The binder covered a largely helical surface of a pentatricopeptide repeat-containing protein from Selaginella moellendorffii, where nonpolar side chains lay among charged and polar ones. The structures and binding outcomes described here were computed, not measured.

Target sequence: MLLDGVIPDSVAFLSVLNGFSHGGQLEMGCQCLGAMRAEYGVDPAPEHWSCVADMLGRAGLLSQAEEIIEAMPGSPDSVVWRALLSACSVHRDVARGARTAEMDSRASDGGAHILMSNIYMDNV

Starting binder, a 67-residue miniprotein: SEEILATYVRAILYIGIVPDSEEPKRLFREATALYTKAKAGDKEAFEKLKEVYIKAKALVDEYKANN

Folding the sequences together gives this model.
Amino acid sequence: MLLDGVIPDSVAFLSVLNGFSHGGQLEMGCQCLGAMRAEYGVDPAPEHWSCVADMLGRAGLLSQAEEIIEAMPGSPDSVVWRALLSACSVHRDVARGARTAEMDSRASDGGAHILMSNIYMDNV
Amino acid sequence: SEEILATYVRAILYIGIVPDSEEPKRLFREATALYTKAKAGDKEAFEKLKEVYIKAKALVDEYKANN
Repeated sequence: MLLDGVIPDSVAFLSVLNGFSHGGQLEMGCQCLGAMRAEYGVDPAPEHWSCVADMLGRAGLLSQAEEIIEAMPGSPDSVVWRALLSACSVHRDVARGARTAEMDSRASDGGAHILMSNIYMDNV
Repeated sequence: SEEILATYVRAILYIGIVPDSEEPKRLFREATALYTKAKAGDKEAFEKLKEVYIKAKALVDEYKANN
């Protein structure tokens, strides 16, 4: 029950999501994001989606993370693609990693260029 | 199981994309109740949870088609 009619704002929800992320609580983190819109009428921002994508990726739910990133409102930025790319690296998902790197490149002109160079040099 | 969790999180995350209205609110509550039952071994609840996922995705597809 909310006292004095206080409704969590976007920043408060991000703090809660980060807490669930650090605690490894995927189920509660996803519930939190779903509730933002459905229960509280607060639009999840790119940083909220990035946090959830990171949680999904660390849990090994890579196809689910990719699906949600593609479905999220607006155009996914480099931050959210890099979270998925990092998870693909950890879980050795080469095909998904390649697709994700291309999407990261399209979202981040200079940053994507530097990242691809580092990947290439590390493999040599 | 991981399949039940994966279905649940996809359903409620799609609901998070759709603008606030009565249908997304009802689907969110329904998905959560079905997930609780499916986690406890109710196979019929899991099948219904899959249907909620399909409905949530359809709402997102419809919303995106109009925007």

The binder's first helix lay across target residues Cys30, Leu33, Trp49, Val52 and Ile68. Its second covered the target from Glu27 to Glu39, and its third reached Glu67 and Ala71. Each mutant was made from the best design so far, called the parent sequence, and compared with it. Below, replaced residues always belong to the binder and their contact partners to the target.

In Arg10Asn+Phe28Tyr+Thr32Leu, the original arginine had formed a salt bridge with target Glu67, the phenylalanine had covered Gly34, Ala35, Ala38 and Glu39, and the threonine had grazed Gln31. Carrying these replacements, the binder was predicted to bind worse than the parent sequence. Asn10 kept only a contact with Gln64 and Tyr28 left Glu39, though neither loss could be singled out as the cause.

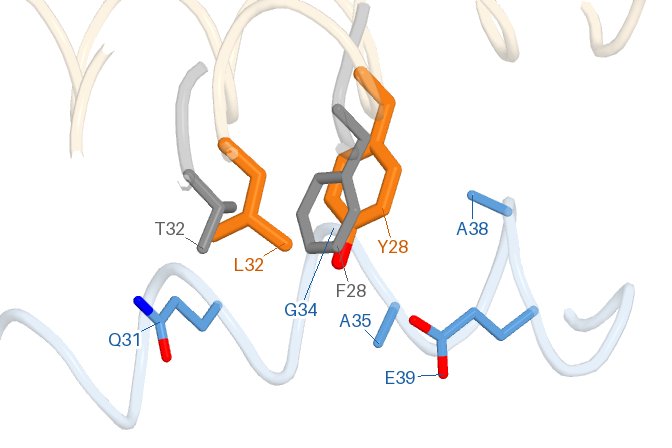
Phe28Tyr+Thr32Leu near Gln31, Ala35 and Glu39, with old side chains gray, new ones orange and target residues blue. Dashes in these pictures mark polar contacts in a single prediction; the text counts only contacts that most of the models share.

Leu13Val shortened a side chain that had rested on target Cys30, Leu33, Trp49, Val52 and Ile68. This replacement disfavored binding in the prediction. Valine reached only Ile68, probably leaving the nonpolar pocket underfilled.

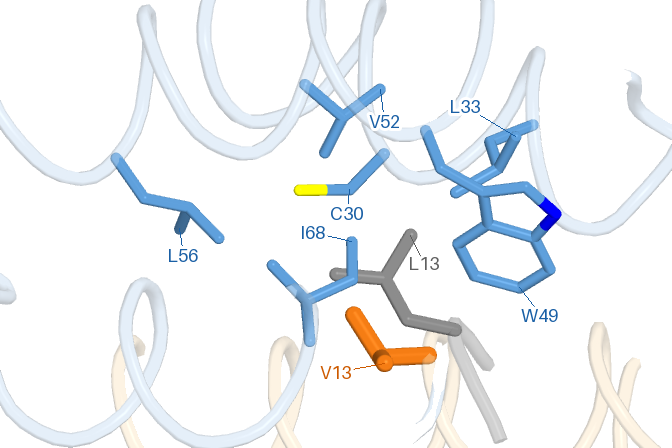
Leu13Val with target Leu33, Trp49, Val52 and Ile68.

Phe28Tyr+Thr32Asn+Lys64Arg changed the ring over target Gly34 to Glu39, the threonine beside Gln31, and a lysine hydrogen-bonded to the backbone of Ala71 and Met72. Owing to these replacements, the modelled complex strengthened, and the mutant became the parent sequence. Tyr28 kept the ring's contacts and added a hydrogen bond to the Gln31 backbone, while Arg64 still bonded to Ala71. The new bond may have helped, although the earlier Tyr28 mutant had lacked it and credit could not be apportioned.

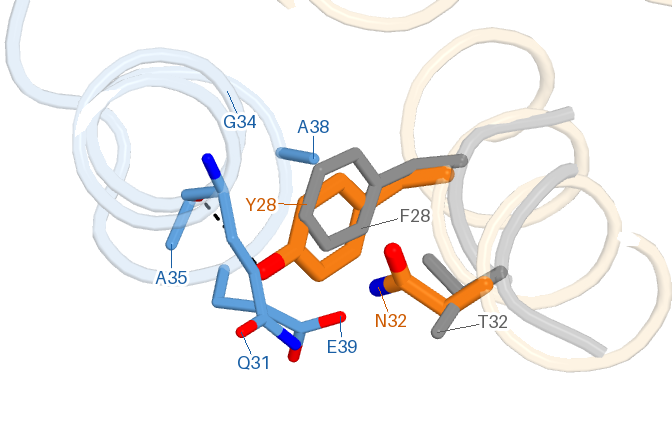
Phe28Tyr+Thr32Asn with target Gln31, Gly34, Ala35, Ala38 and Glu39.

Leu13Glu+Asp20Leu+Arg29Gln replaced the pocket leucine, an aspartate skimming target Arg37, and an arginine then without a stable partner. The mutant was likely a far poorer binder than the parent sequence. Leu20 lay against Arg37, but Glu13 lost Trp49 and Val52 and sat near Glu67. A carboxylate in a nonpolar site, close to a like charge, was the probable liability.

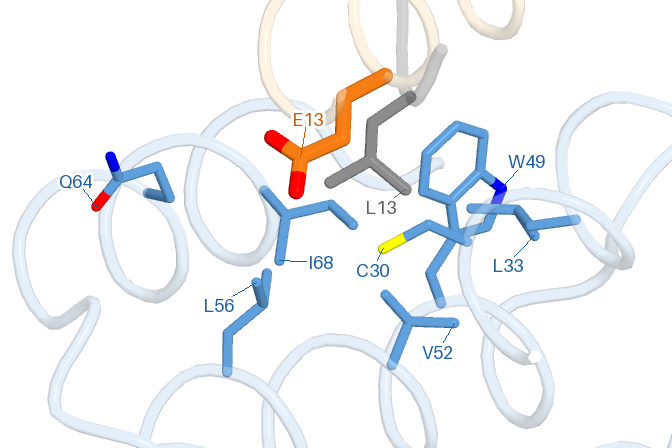
Leu13Glu with target Trp49, Val52 and Ile68.

Ile17Phe+Asp20Glu enlarged an isoleucine lying on target Trp49 and Ala71, along with the aspartate near Arg37. This binder was expected to bind less avidly than the parent sequence. Phe17 added Ile68, Met72 and Pro73, and Glu20 met Gly41, so wider contact did not ensure a better fit.

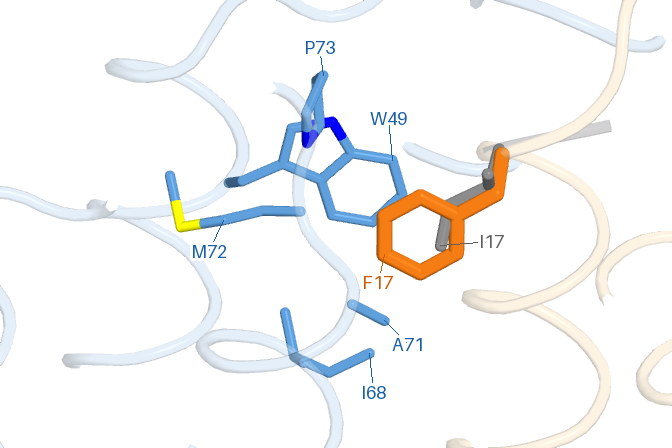
Ile17Phe with target Trp49, Ile68, Ala71, Met72 and Pro73.

Pro24Ile altered a second-helix residue that had only brushed target Ala38. Predicted binding held, and the parent sequence was retained. Isoleucine settled against Ala38, but binder Lys39 lost its salt bridge to target Glu27, perhaps offsetting the gain.

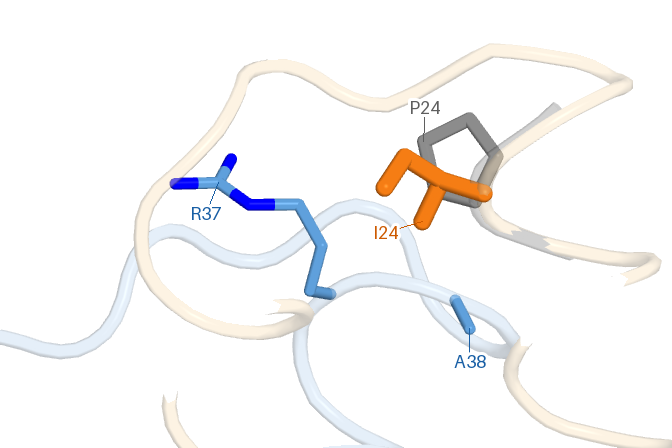
Pro24Ile beside target Arg37 and Ala38.

Tyr28Arg+Arg29Phe removed the ring spanning target Gln31 to Glu39 and its unpartnered neighbor. Carrying the pair, the binder was computed to bind worse than the parent sequence. Arg28 formed a salt bridge with Glu39 but gave up the rest of the patch, and Phe29 found no partner. An exposed ion pair seemed a poor substitute for a ring lying on small residues.

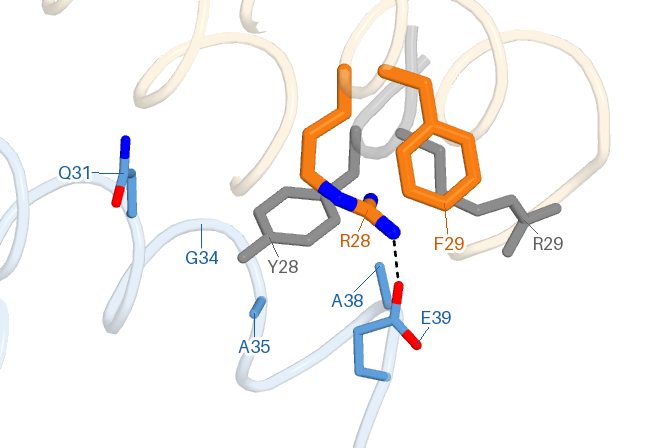
Tyr28Arg+Arg29Phe with target Gln31, Ala35, Ala38 and Glu39.

Ile17Leu+Val18Gln changed the isoleucine on target Trp49 and Ala71 and a loop valine whose backbone bonded to Arg37. Together the replacements favored predicted binding, and both were carried forward. Each position kept its partners, while binder Pro24 gained Arg37 and some packing elsewhere was lost. The contacts offered no clear explanation for the improvement.

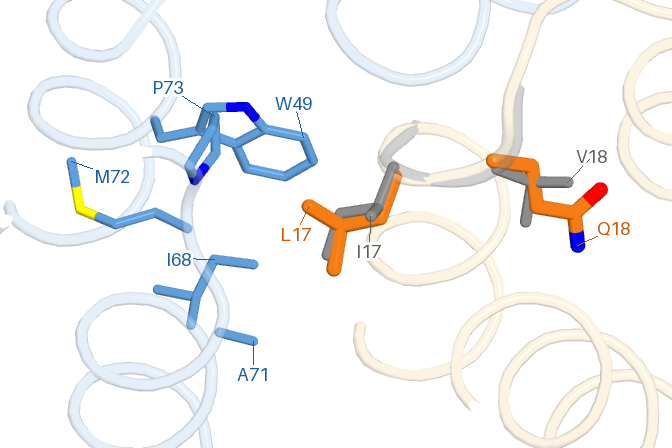
Ile17Leu+Val18Gln with target Trp49, Ile68 and Ala71.

Leu5Arg+Ile15Asp+Leu17Ser made three nonpolar residues polar: Leu5 had touched target Glu27 and Leu61, Ile15 had grazed Arg37, and Leu17 had covered Trp49 and Ala71. Owing to this combination, the modelled complex weakened greatly. Arg5 traded Leu61 for Leu26, Asp15 had no lasting contact, and Ser17 left both former partners. Uncovering Trp49, which binder Leu13 also lost, plausibly contributed.

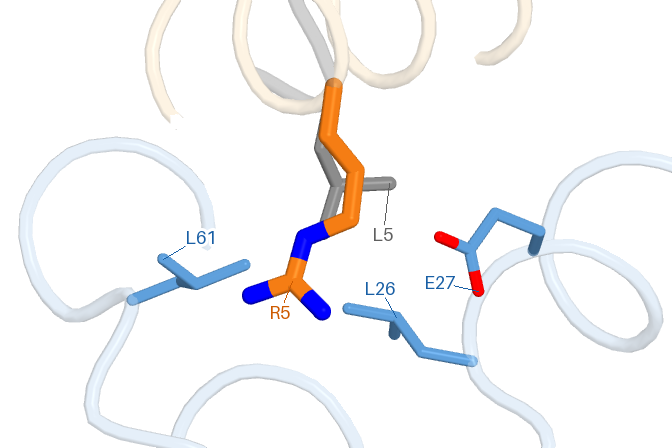
Leu5Arg with target Leu26, Glu27 and Leu61.

Gly16His+Pro19Glu+Arg64Lys replaced a glycine just touching target Arg37, Pro44 and Trp49, a proline near Arg37, and the arginine bonded to Ala71. The result was likely a much poorer binder than the parent sequence. His16 pressed on Pro44 and Trp49, Glu19 and Lys64 had no stable partners, and the binder shifted on the target. The imidazole may have been too large for the gap.

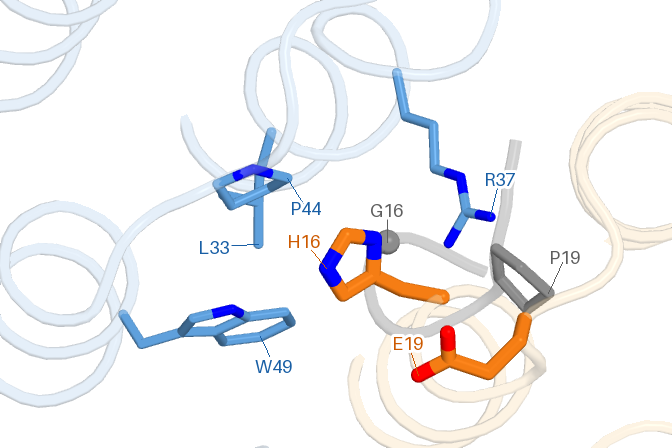
Gly16His+Pro19Glu with target Leu33, Arg37, Pro44 and Trp49.

Ala6Lys lengthened a small residue resting on target Gln64. The binder was expected to bind less avidly than the parent sequence. Lysine kept Gln64 and reached Leu61, but binder Leu5 lost Leu61 and Tyr14 stopped packing on Glu67, suggesting that the long side chain disturbed the seating of the helix.

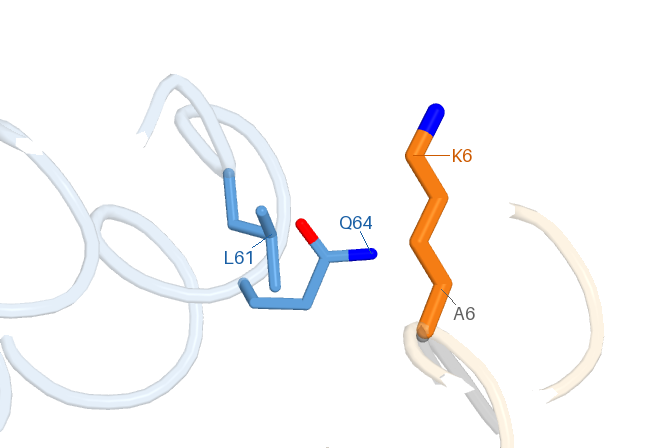
Ala6Lys with target Leu61 and Gln64.

Ile15Gln+Arg64Phe exchanged the isoleucine skirting target Arg37 and the arginine bonded to the Ala71 backbone. Predicted binding worsened. Gln15 gained a hydrogen bond to the Gly34 backbone, but Phe64 merely grazed Ala71. The ring's inability to donate a hydrogen bond was one possible cost.

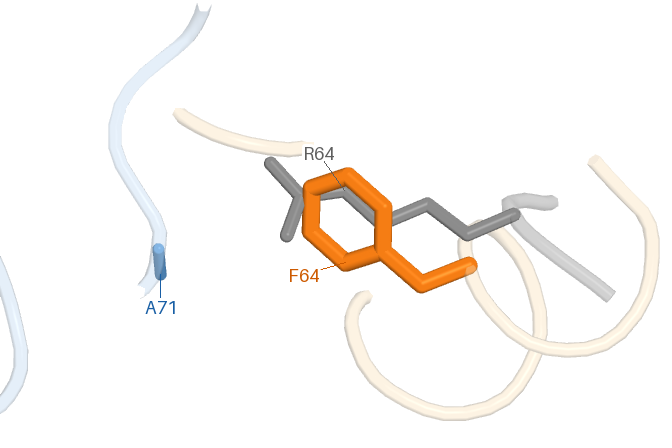
Arg64Phe beside target Ala71.

In Tyr8Thr+Ile12Trp+Tyr14Val, the tyrosines had packed against and hydrogen-bonded to target Gln31 and Glu67, respectively, and the isoleucine had touched Cys30. Carrying these replacements, the binder was predicted to bind far worse than the parent sequence. Trp12 spread over Glu27, Cys30 and Gln31, but Thr8 and Val14 made no persistent contact, presumably being too short to reach the polar rim.

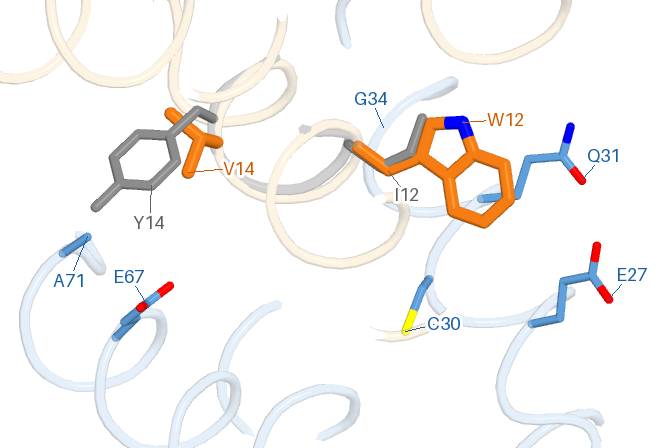
Ile12Trp+Tyr14Val with target Glu27, Cys30, Gln31 and Glu67.

Arg29Glu+Tyr53Ala removed an arginine that by now formed a salt bridge with target Glu39, and a tyrosine at the fringe of Glu67. The pair had a neutral influence on computed binding and was not kept. Neither new residue engaged the target, suggesting that both peripheral contacts were dispensable.

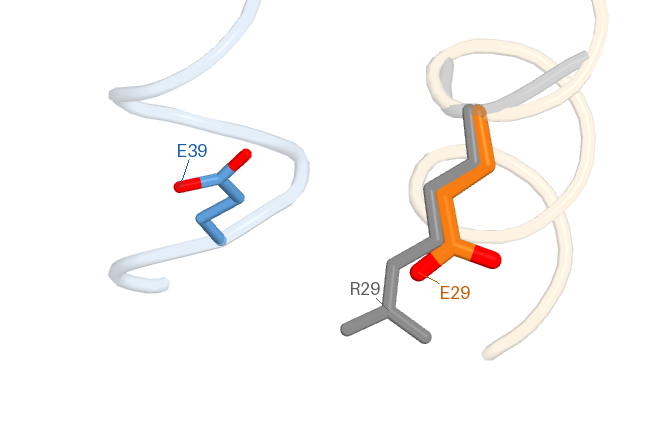
Arg29Glu near target Glu39.

Pro24Met+Tyr28Phe replaced the proline on target Arg37 and removed the hydroxyl bonded to the Gln31 backbone. Owing to these changes, the modelled complex weakened. Met24 added Ala38, while Phe28 lost Gln31 but kept its other partners. Since isoleucine had been tolerated at position 24, the missing hydroxyl was the likelier cause, though it was not tested alone.

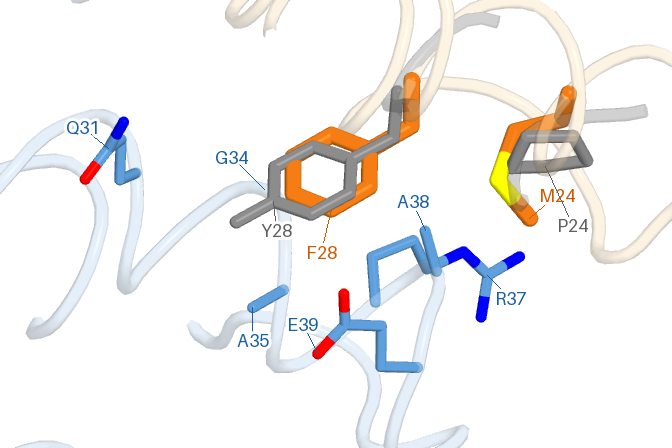
Pro24Met+Tyr28Phe with target Gln31, Arg37, Ala38 and Glu39.

Gly16Leu added a side chain where the first helix passed close to target Arg37, Pro44 and Trp49. It likely made a far poorer binder than the parent sequence. Leucine contacted Leu33, Gly34, Arg37 and Trp49, but binder Ile12 lost Cys30 and Pro24 lost Arg37. As with histidine, the added bulk probably prevented the helix from seating closely.

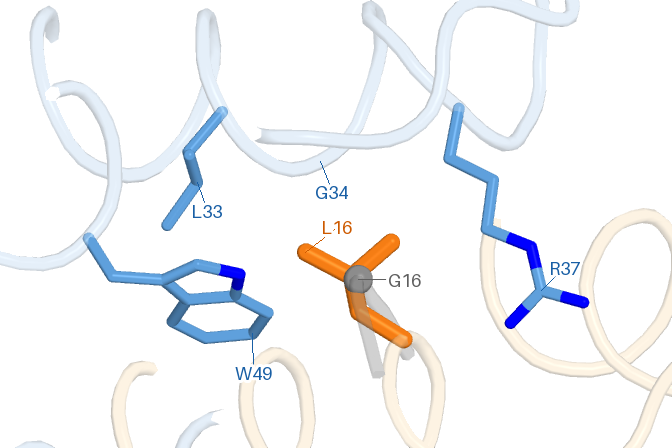
Gly16Leu with target Leu33, Gly34, Arg37 and Trp49.

Gln18Trp+Arg29Lys changed the loop residue whose backbone bonded to target Arg37 and the arginine paired with Glu39. This binder was expected to bind less avidly than the parent sequence. The backbone bond survived, and Lys29 lost the salt bridge. That loss had been tolerated before, so the contacts left the decline unexplained.

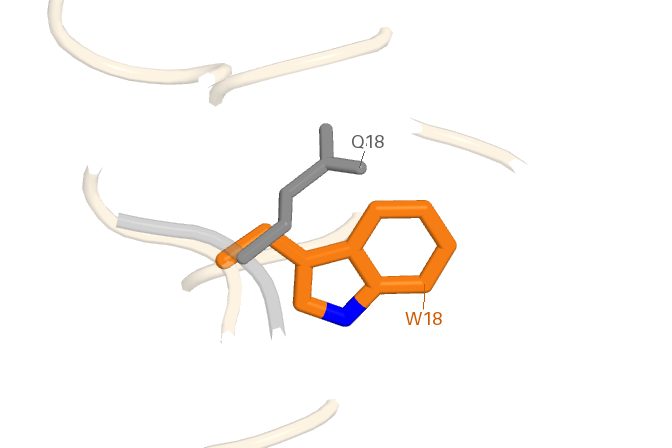
Gln18Trp, with no target residue near enough to be drawn.

Ile15Leu+Gly16Leu altered adjacent residues that had both lightly touched target Arg37, the glycine also bordering Pro44 and Trp49. Predicted binding worsened sharply. The Leu15 backbone bonded to Arg37, but Leu16 again lodged against Leu33, Gly34, Arg37 and Trp49. The neighboring replacement apparently failed to relieve the crowding.

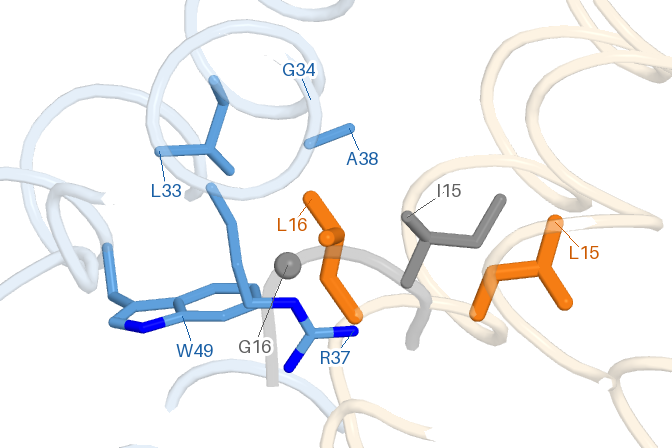
Ile15Leu+Gly16Leu with target Leu33, Gly34, Arg37 and Trp49.

Arg10Met removed a side chain that had hydrogen-bonded to target Ser63, packed on Gln64 and formed a salt bridge with Glu67. Carrying methionine, the binder was predicted to bind better than the parent sequence, and the replacement was kept. Met10 lay along Gln64, Glu67 and Ile68, and binder Leu13 regained Cys30 and Leu33. A long nonpolar chain seemed to extend the hydrophobic patch, as the short, polar asparagine had not.

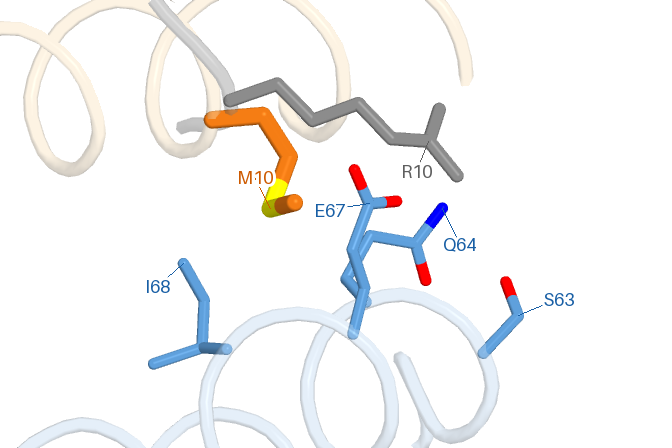
Arg10Met with target Ser63, Gln64, Glu67 and Ile68.

This mutant was the best design overall. It carried Arg10Met+Ile17Leu+Val18Gln+Phe28Tyr+Thr32Asn+Lys64Arg and was predicted to bind far better than the starting binder, through a confidently modelled interface.

Final sequence: SEEILATYVMAILYIGLQPDSEEPKRLYREANALYTKAKAGDKEAFEKLKEVYIKAKALVDEYRANN

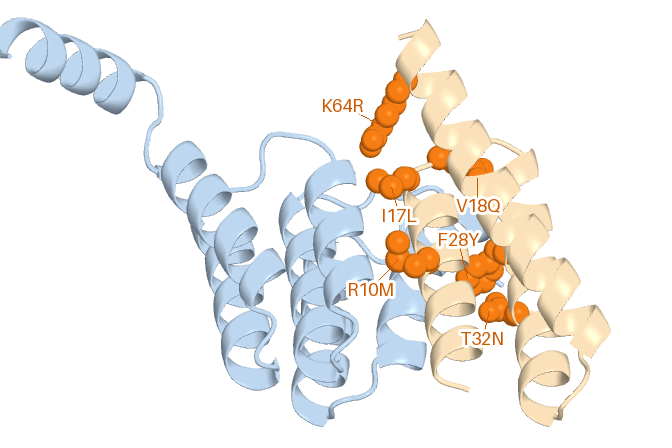
The final complex, with the target pale blue, the binder pale orange and side chains differing from the start as orange spheres.

On this target, the predictions favored a closely seated first helix with a nonpolar center. Binder Leu13 filled the pocket of target Cys30, Leu33, Trp49, Val52 and Ile68, flanked by methionine at position 10 and leucine at 17, with small residues at 6 and especially 16. At the rim, they favored keeping binder Tyr8 and Tyr14 against target Gln31 and Glu67, Tyr28 across Gln31 to Glu39, and Arg64 bonded to the Ala71 backbone, although this evidence came from combined replacements. Binder positions 24, 29 and 53 tolerated some change. The predictions argued against shortening or charging position 13, adding bulk at 6 or 16, and trading nonpolar packing for an exposed salt bridge.